A tryptophan on a surface loop, with a leucine and a phenylalanine close by, marks this site on a DUF596 domain-containing protein from Betaproteobacteria. The sequence shown may be just one domain of that protein, and the binder is a helical miniprotein of 68 residues. All structures and outcomes here are predicted by a model, and none is measured in an experiment.

Target: MKIDHIEDILRCSFGLWISGLFSAISGWNSGITFQEQREAFFGLLEQLLNEGKIKFCPPNEFWREGYDVWDADADTILEYLRSRWPIGASSEKDVSLTNYFYDMPAILWVAPDGTLHGS

Starting binder: SILKLKIIQFIDNEVPKNPGSLDEQAEKFVEEFGGSKEVKDELKKLKEAVKYNEHITYFIEKALKLIQ

Folding the sequences together gives this model.
């Protein structure tokens, strides 16, 4: 699935939480369906992981202090995220999707100087 | 924290992803969340975490100024 405004989406999402990236896709792509948005979301995550522009905290225990980096390849991280996607979610406002993003590992953004930024 | 989640949801739902006025959204935030110490503390933590994001940093700074 191809979407427009990727550079703007990334700029407005940098340093934010994972659901911010998801919502930015629809915010910059009027008329996108929820299924198209989900496909674009995972495609963008894959691209960013492969390019080293994002990392994730580990799925063990909830994030509490500091940032540990999940030492896994992109496919492992993506499989974890995809396998937990709520099957019945059909809109950005579904409670199951809100809970999903709250429960998933924190996204970490890689700044130009190599430092990690998460929320 | 439940408060952090609610702030994040507000930002996801109410703060424009494209260029636009953030002043109205900061006012709406303060009307909804109030200006307790707990809200201020959470916004300050979030501001540091998102400091490289100019749009959201501006929103947070506006909200903190309105709370004062």
């Amino acid at each position: 699935m191809k979407i427009d405004h990727i550079e703007d989406i990334l700029r407005c999402s940098f340093g934010l939480w994972i659901s911010g990236l998801f919502s930015a896709i629809s915010g910059w792509n009027s008329g996108i369906t929820f299924q198209e948005q989900r496909e674009a979301f995972f495609g963008l995550l894959e691209q960013l992981l492969n390019e080293g522009k994002i990392k994730f905290c580990p799925p063990n225990e909830f994030w509490r202090e500091g940032y540990d980096v999940w030492d896994a390849d992109a496919d492992t991280i993506l499989e974890y995220l995809r396998s937990r996607w709520p099957i019945g979610a059909s809109s950005e406002k579904d409670v199951s999707l809100t809970n999903y993003f709250y429960d998933m590992p924190a996204i970490l953004w890689v700044a130009p100087d190599g430092t990690l930024h998460g929320s | 924290s439940i408060l952090k989640l609610k702030i994040i949801q507000f930002i996801d739902n109410e703060v424009p992803k494209n260029p636009g006025s953030l002043d109205e959204q900061a006012e709406k935030f303060v009307e909804e969340f109030g200006g307790s110490k707990e809200v201020k503390d959470e916004l300050k933590k979030l501001k540091e975490a998102v400091k490289y994001n100019e749009h959201i940093t501006y929103f947070i700074e506006k909200a903190l100024k309105l709370i004062q």

At the start, binder I8 and I11 on helix 1 and L46 on helix 3 gather around that tryptophan, target W17. Binder D12 hydrogen-bonds to target W17 and S19, while binder V50, N53 and I56 lie against target L16. Binder N53 also bonds to the backbone of target C12 and F14. Each trial mutates the working design, the best one so far, and is compared with it.

In trial 1, P16L, K17Y and P19W together may render the binder more potent, by prediction, than the starting design. At position 16 in binder helix 1, proline has no steady contact, whereas leucine reaches target G20. Binder Y17 keeps the lysine's contact with target S23 and adds G27, and binder W19, in the following loop, adds target C12 to the proline's contact with W28. Leucine generally suits a helix better than proline and can fill the room beside a glycine, though no single mutation can take the credit. All three are carried forward.

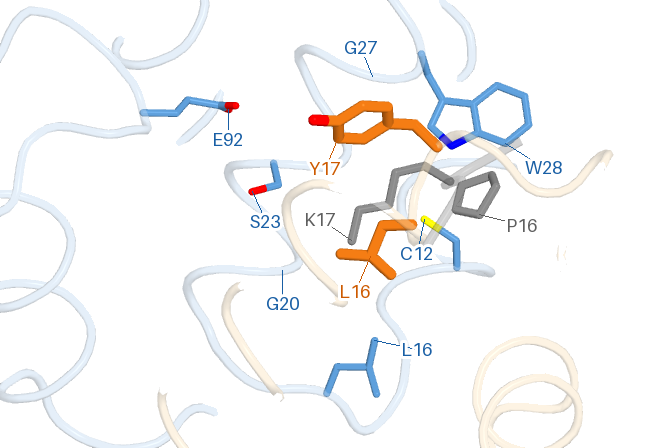
Binder mutations K17Y and P16L near target G20, S23 and G27, with old side chains in gray, new ones in orange and target residues in blue. Here and below, any dashes link polar atoms that lie close in one sampled model; the text goes by what most predictions agree on, which may be fewer bonds.

Trial 2 makes the reversion Y17K in the binder, which strengthens predicted binding. Lysine touches target S23 and G27 as tyrosine does, and also forms a salt bridge with target E92. A flexible side chain with a polar tip seems to suit this spot better than a ring, probably because it can reach that carboxylate. K17 rejoins the working design.

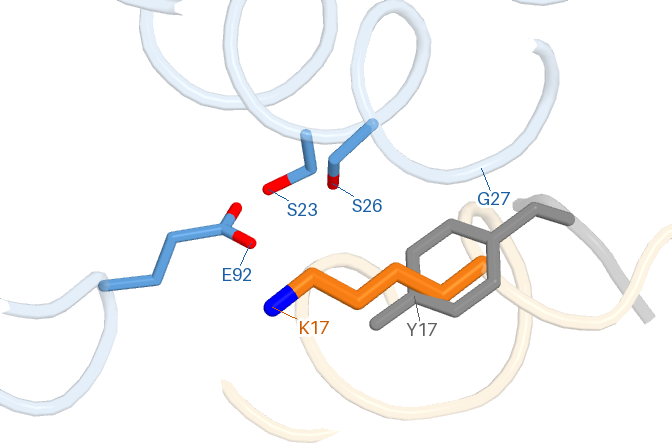
Binder mutation Y17K with target S23, S26, G27 and E92.

The D12E variant of trial 3 probably binds much worse, according to the model. On binder helix 1, glutamate retains the aspartate's hydrogen bonds to target W17 and S19, rests against W17 and adds a backbone hydrogen bond to target S23. Binder K17 gains a bond to S23 too, so the contacts do not explain the drop. One possibility is that the longer side chain makes the same bonds only with strain. D12 stays.

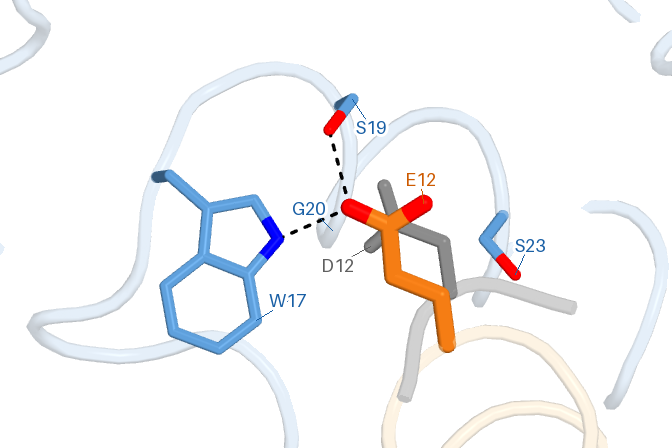
Binder mutation D12E with target W17, S19, G20 and S23.

In trial 4, D12S with A49Q is expected to render the binder far less potent than the working design. The model cannot place this variant with confidence, so its contacts are unknown. Serine lacks the charge and reach of the aspartate that bonds to target W17 and S19, while glutamine adds bulk on binder helix 3 where alanine only grazes target G118 and S119. Either could matter, and neither is kept.

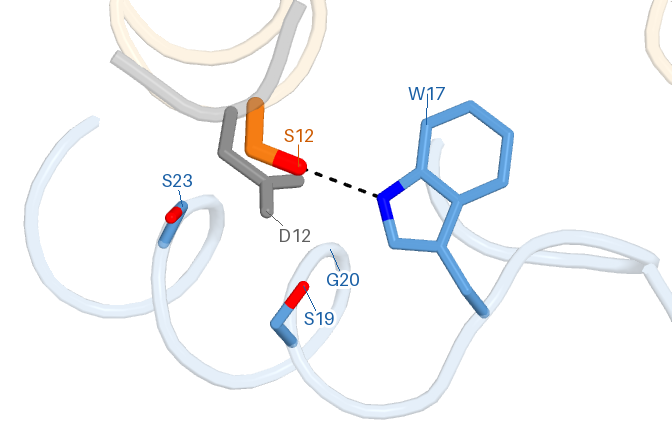
Binder mutation D12S with target W17, S19, G20 and S23.

Trial 5 puts Q9L and H55E in the binder, and predicted binding strengthens. On binder helix 4, histidine has no lasting contact, but glutamate forms a salt bridge with target R11. On binder helix 1, L9 only brushes target T98, as the glutamine does. The new charge pair is the more visible explanation, although it is not tested alone. Both mutations enter the working design.

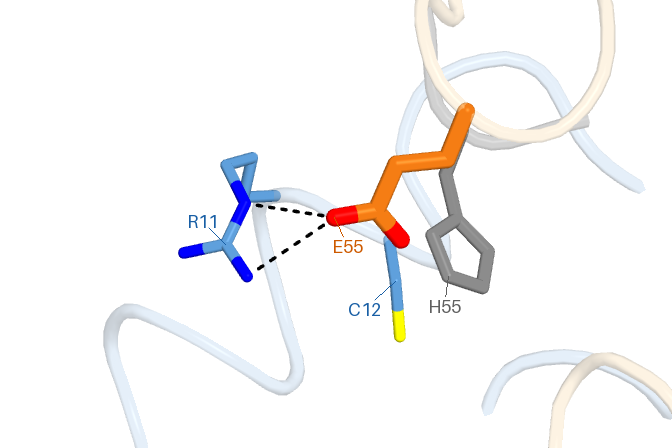
Binder mutation H55E with target R11 and C12.

The variant with D12Q and L16V, trial 6, is predicted to bind much worse. Binder Q12 still hydrogen-bonds to target W17 and S19, but it is longer than aspartate and uncharged. Leucine at binder position 16 now spans target C12, L16 and G20, whereas valine shifts to target S23 and A24, with a backbone hydrogen bond to W28. Binder L46 also loses touch with target W17. The changes suggest that helix 1 sits differently, and both mutations are dropped.

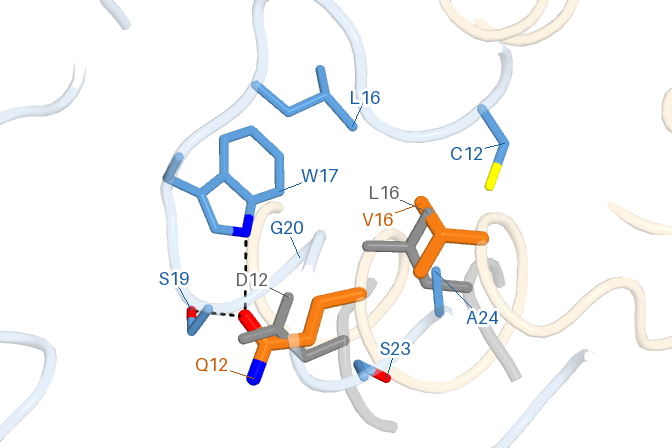
Binder mutations L16V and D12Q with target C12, L16, W17, S19, G20, S23 and A24.

In trial 7, I8L and L16N may leave the binder less potent in the model. Binder L8 lies against target W17 just as isoleucine does. Binder N16 trades the leucine's contacts with target C12, L16 and G20 for a hydrogen bond to S23, and binder N18 loses contact with target W28. A polar bond may be poor compensation for uncovering a nonpolar patch, although I8L could contribute as well. The working design is unchanged.

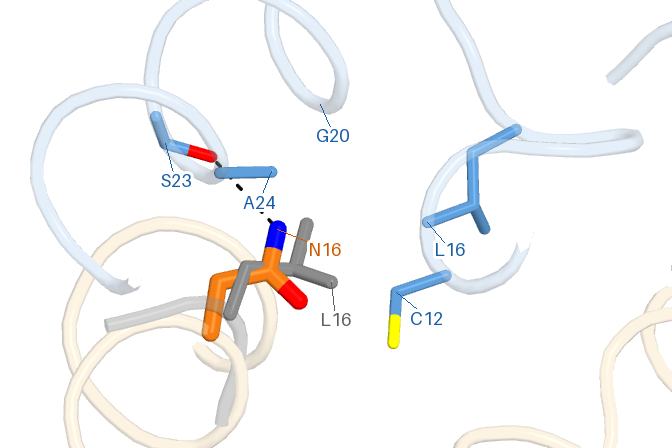
Binder mutation L16N with target C12, L16, G20, S23 and A24.

Trial 8 combines L9E, L16V and Q25N in the binder, which greatly weakens predicted binding. Binder position 9 remains at the fringe of target T98, and position 25 on helix 2 has no steady target contact with either residue. Binder V16 again leaves target C12, L16 and G20 for S23 and A24. Valine is shorter than leucine and less comfortable in a helix, making it a plausible cause among the three. None is kept.

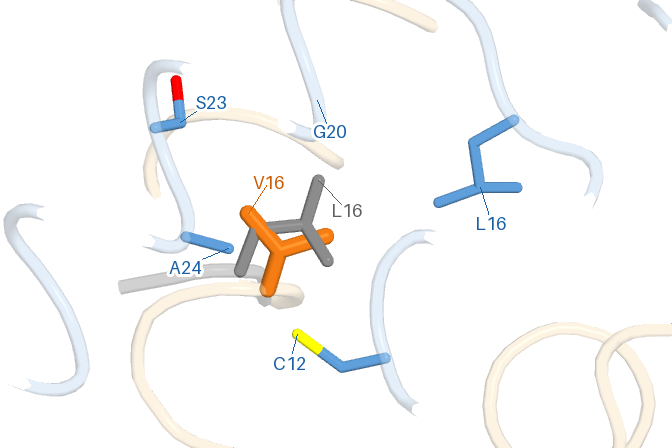
Binder mutation L16V with target C12, L16, G20, S23 and A24.

The N53Q and E55Q variant of trial 9 probably binds much worse, as modelled. In the binder loop before helix 4, N53 bonds to the backbone of both target C12 and F14. The longer glutamine keeps the C12 bond and the contact with target L16, but loses F14. Neutral Q55 gives up the salt bridge with target R11. Both losses could weaken this side of the interface, and N53 and E55 stay.

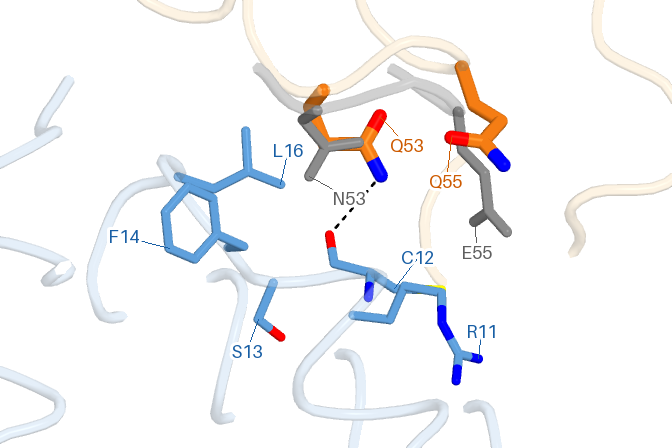
Binder mutations N53Q and E55Q with target R11, C12, S13, F14 and L16.

In trial 10, L16E alone is predicted to render the binder far less potent. Glutamate still touches target G20 and bonds to the backbone of A24, but abandons target C12 and L16. Elsewhere, binder K17 loses a hydrogen bond to target S26, and binder N53 loses its bond to the F14 backbone. This isolates binder position 16, where a charge probably fits badly on a patch that leucine covers well. Leucine remains.

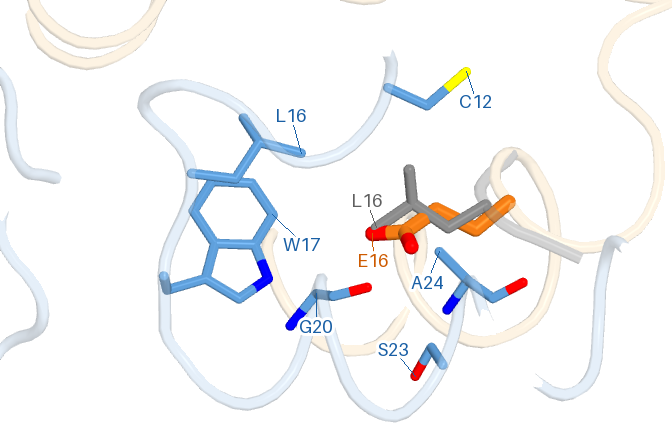
Binder mutation L16E with target C12, L16, W17, G20, S23 and A24.

Trial 11 places L5Y and K17Y in the binder, and predicted binding weakens sharply. On binder helix 1, Y5 rests against target Y102, which leucine only skims. Binder Y17 lies on target S23 and G27 but forfeits the lysine's bonds to S26 and E92, and binder L16 comes away from target C12, L16 and G20. The result agrees with the preference for lysine in trial 2, though the share due to L5Y is unknown. Both are discarded.

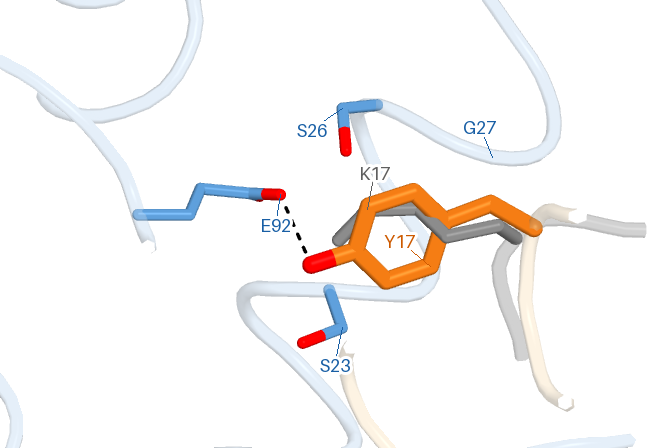
Binder mutation K17Y with target S23, S26, G27 and E92.

The variant with L16V and K17Q, trial 12, is likely to bind worse, the model suggests. Binder V16 once more moves from target C12, L16 and G20 to S23 and A24. Binder Q17 replaces the lysine's S26 bond and E92 salt bridge with hydrogen bonds to target S23 and E92. Since glutamine preserves a link to E92, the valine is the likelier cause, but the two are not separated. Neither is carried forward.

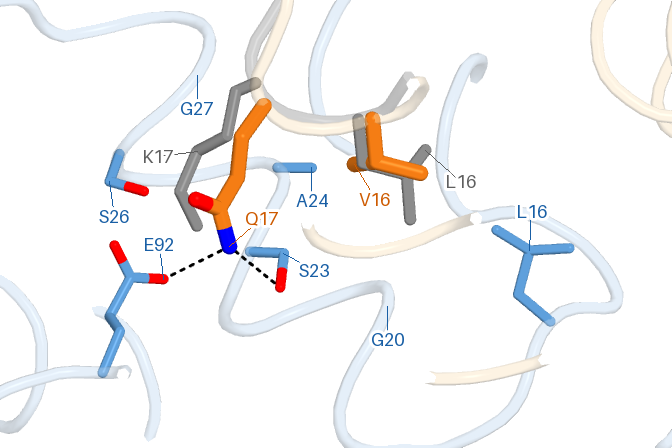
Binder mutations L16V and K17Q with target L16, G20, S23, A24, S26, G27 and E92.

In trial 13, D12H with Y52T may render the binder much less potent, by the model's estimate. No reliable placement on the target emerges. Histidine puts a ring where binder D12 bonds to target W17 and S19, and threonine shortens the binder loop residue that lies against target F14 and H117. The damage cannot be apportioned, but it fits the pattern of every other replacement of D12. The working design stands.

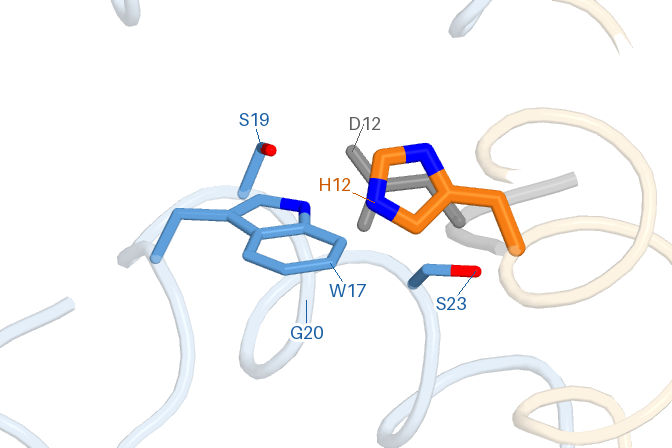
Binder mutation D12H with target W17, S19, G20 and S23.

Trial 14 introduces L46W and N53Q in the binder, which substantially weakens predicted binding. W46 on binder helix 3 contacts target W17, as leucine does. Binder Q53 again keeps the backbone bond to target C12 and loses the one to F14, now leaning on R11 and C12 instead of target L16. Binder I56 also parts from target L16. Glutamine seems too long for this loop, although the bulky tryptophan could also disturb the fit. Neither is retained.

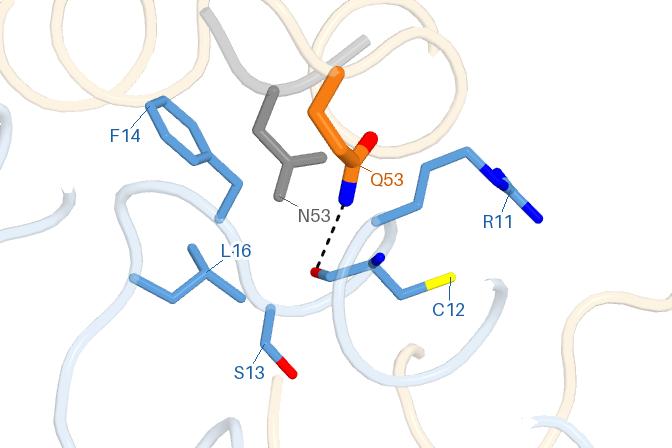
Binder mutation N53Q with target R11, C12, S13, F14 and L16.

The W19P and Y52E variant of trial 15 probably binds better, according to the prediction. By now binder W19 has no steady target contact, and restoring proline brings this loop position against target G27 and W28. Binder E52 touches target F14 and H117 just as tyrosine does, so a ring is not required there. Binder K17 exchanges its bond to target S26 for closer contact with S23 and E92. Proline may help by stiffening the loop, but its effect is not isolated. Both mutations are carried forward.

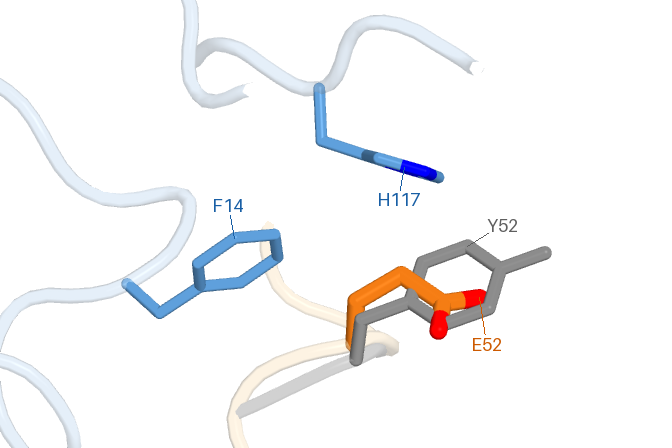
Binder mutation Y52E with target F14 and H117.

In trial 16, K17Q with S21F is expected to make the binder more potent than the working design. Binder Q17 stays against target S23 and E92 and hydrogen-bonds to both, in place of the lysine's salt bridge. Binder loop position 21 has no steady target contact as serine or phenylalanine, and binder L9 settles against target T98. With leucine at binder position 16, glutamine appears to serve well, though an indirect effect of F21 cannot be excluded. Both are kept.

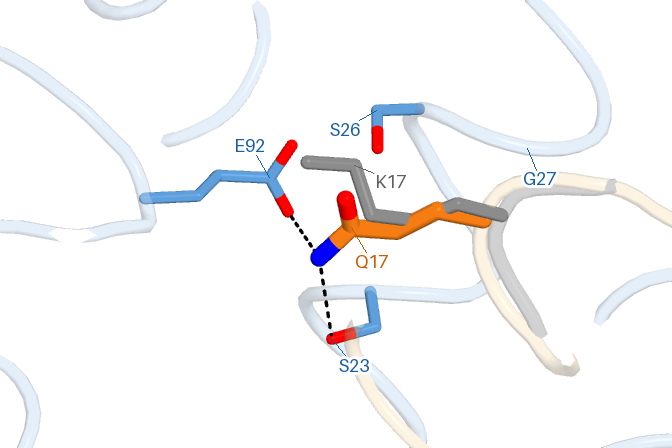
Binder mutation K17Q with target S23, S26, G27 and E92.

This design is the best overall, with a confidently modelled interface and predicted binding far better than at the start. Its net mutations are Q9L, P16L, K17Q, S21F, Y52E and H55E.

Final binder: SILKLKIILFIDNEVLQNPGFLDEQAEKFVEEFGGSKEVKDELKKLKEAVKENEEITYFIEKALKLIQ

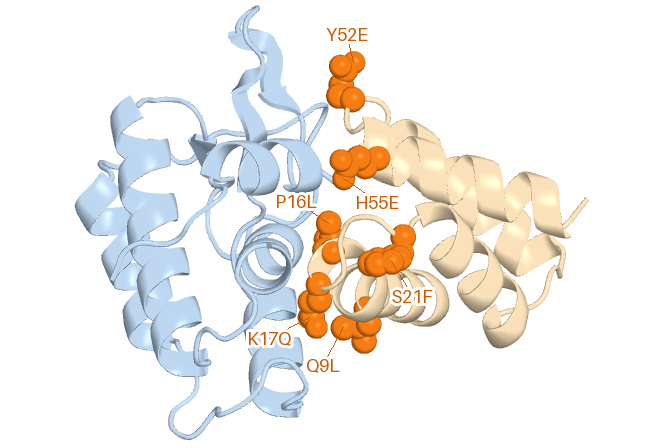
The whole final complex, with the target in pale blue, the binder in pale orange and side chains that differ from the start as orange spheres.

The predictions favor a binder that surrounds target W17 and L16 with aliphatic side chains, here I8, I11, L46, V50 and I56, and pairs them with short polar anchors. Binder D12 bonds to target W17 and S19, and binder N53 to the backbone of target C12 and F14. Every variant that replaces either fares far worse, even when the substitute is merely one carbon longer, although only D12E is tested alone. Binder position 16 favors leucine over the patch formed by target C12, L16 and G20. Glutamate there is best avoided, and valine and asparagine appear only in variants that fare worse.

Around that core, the predictions favor lysine or glutamine over tyrosine at binder position 17, where a polar tip can reach target E92. With less certainty, because they arrive alongside other mutations, they favor glutamate at binder position 55 opposite target R11 and proline at position 19 against target G27 and W28, and they accept glutamate at position 52 beside target F14 and H117. Extra bulk or a new hydrogen bond is not worth pursuing if it disturbs the aspartate, the asparagine or the leucine at binder position 16.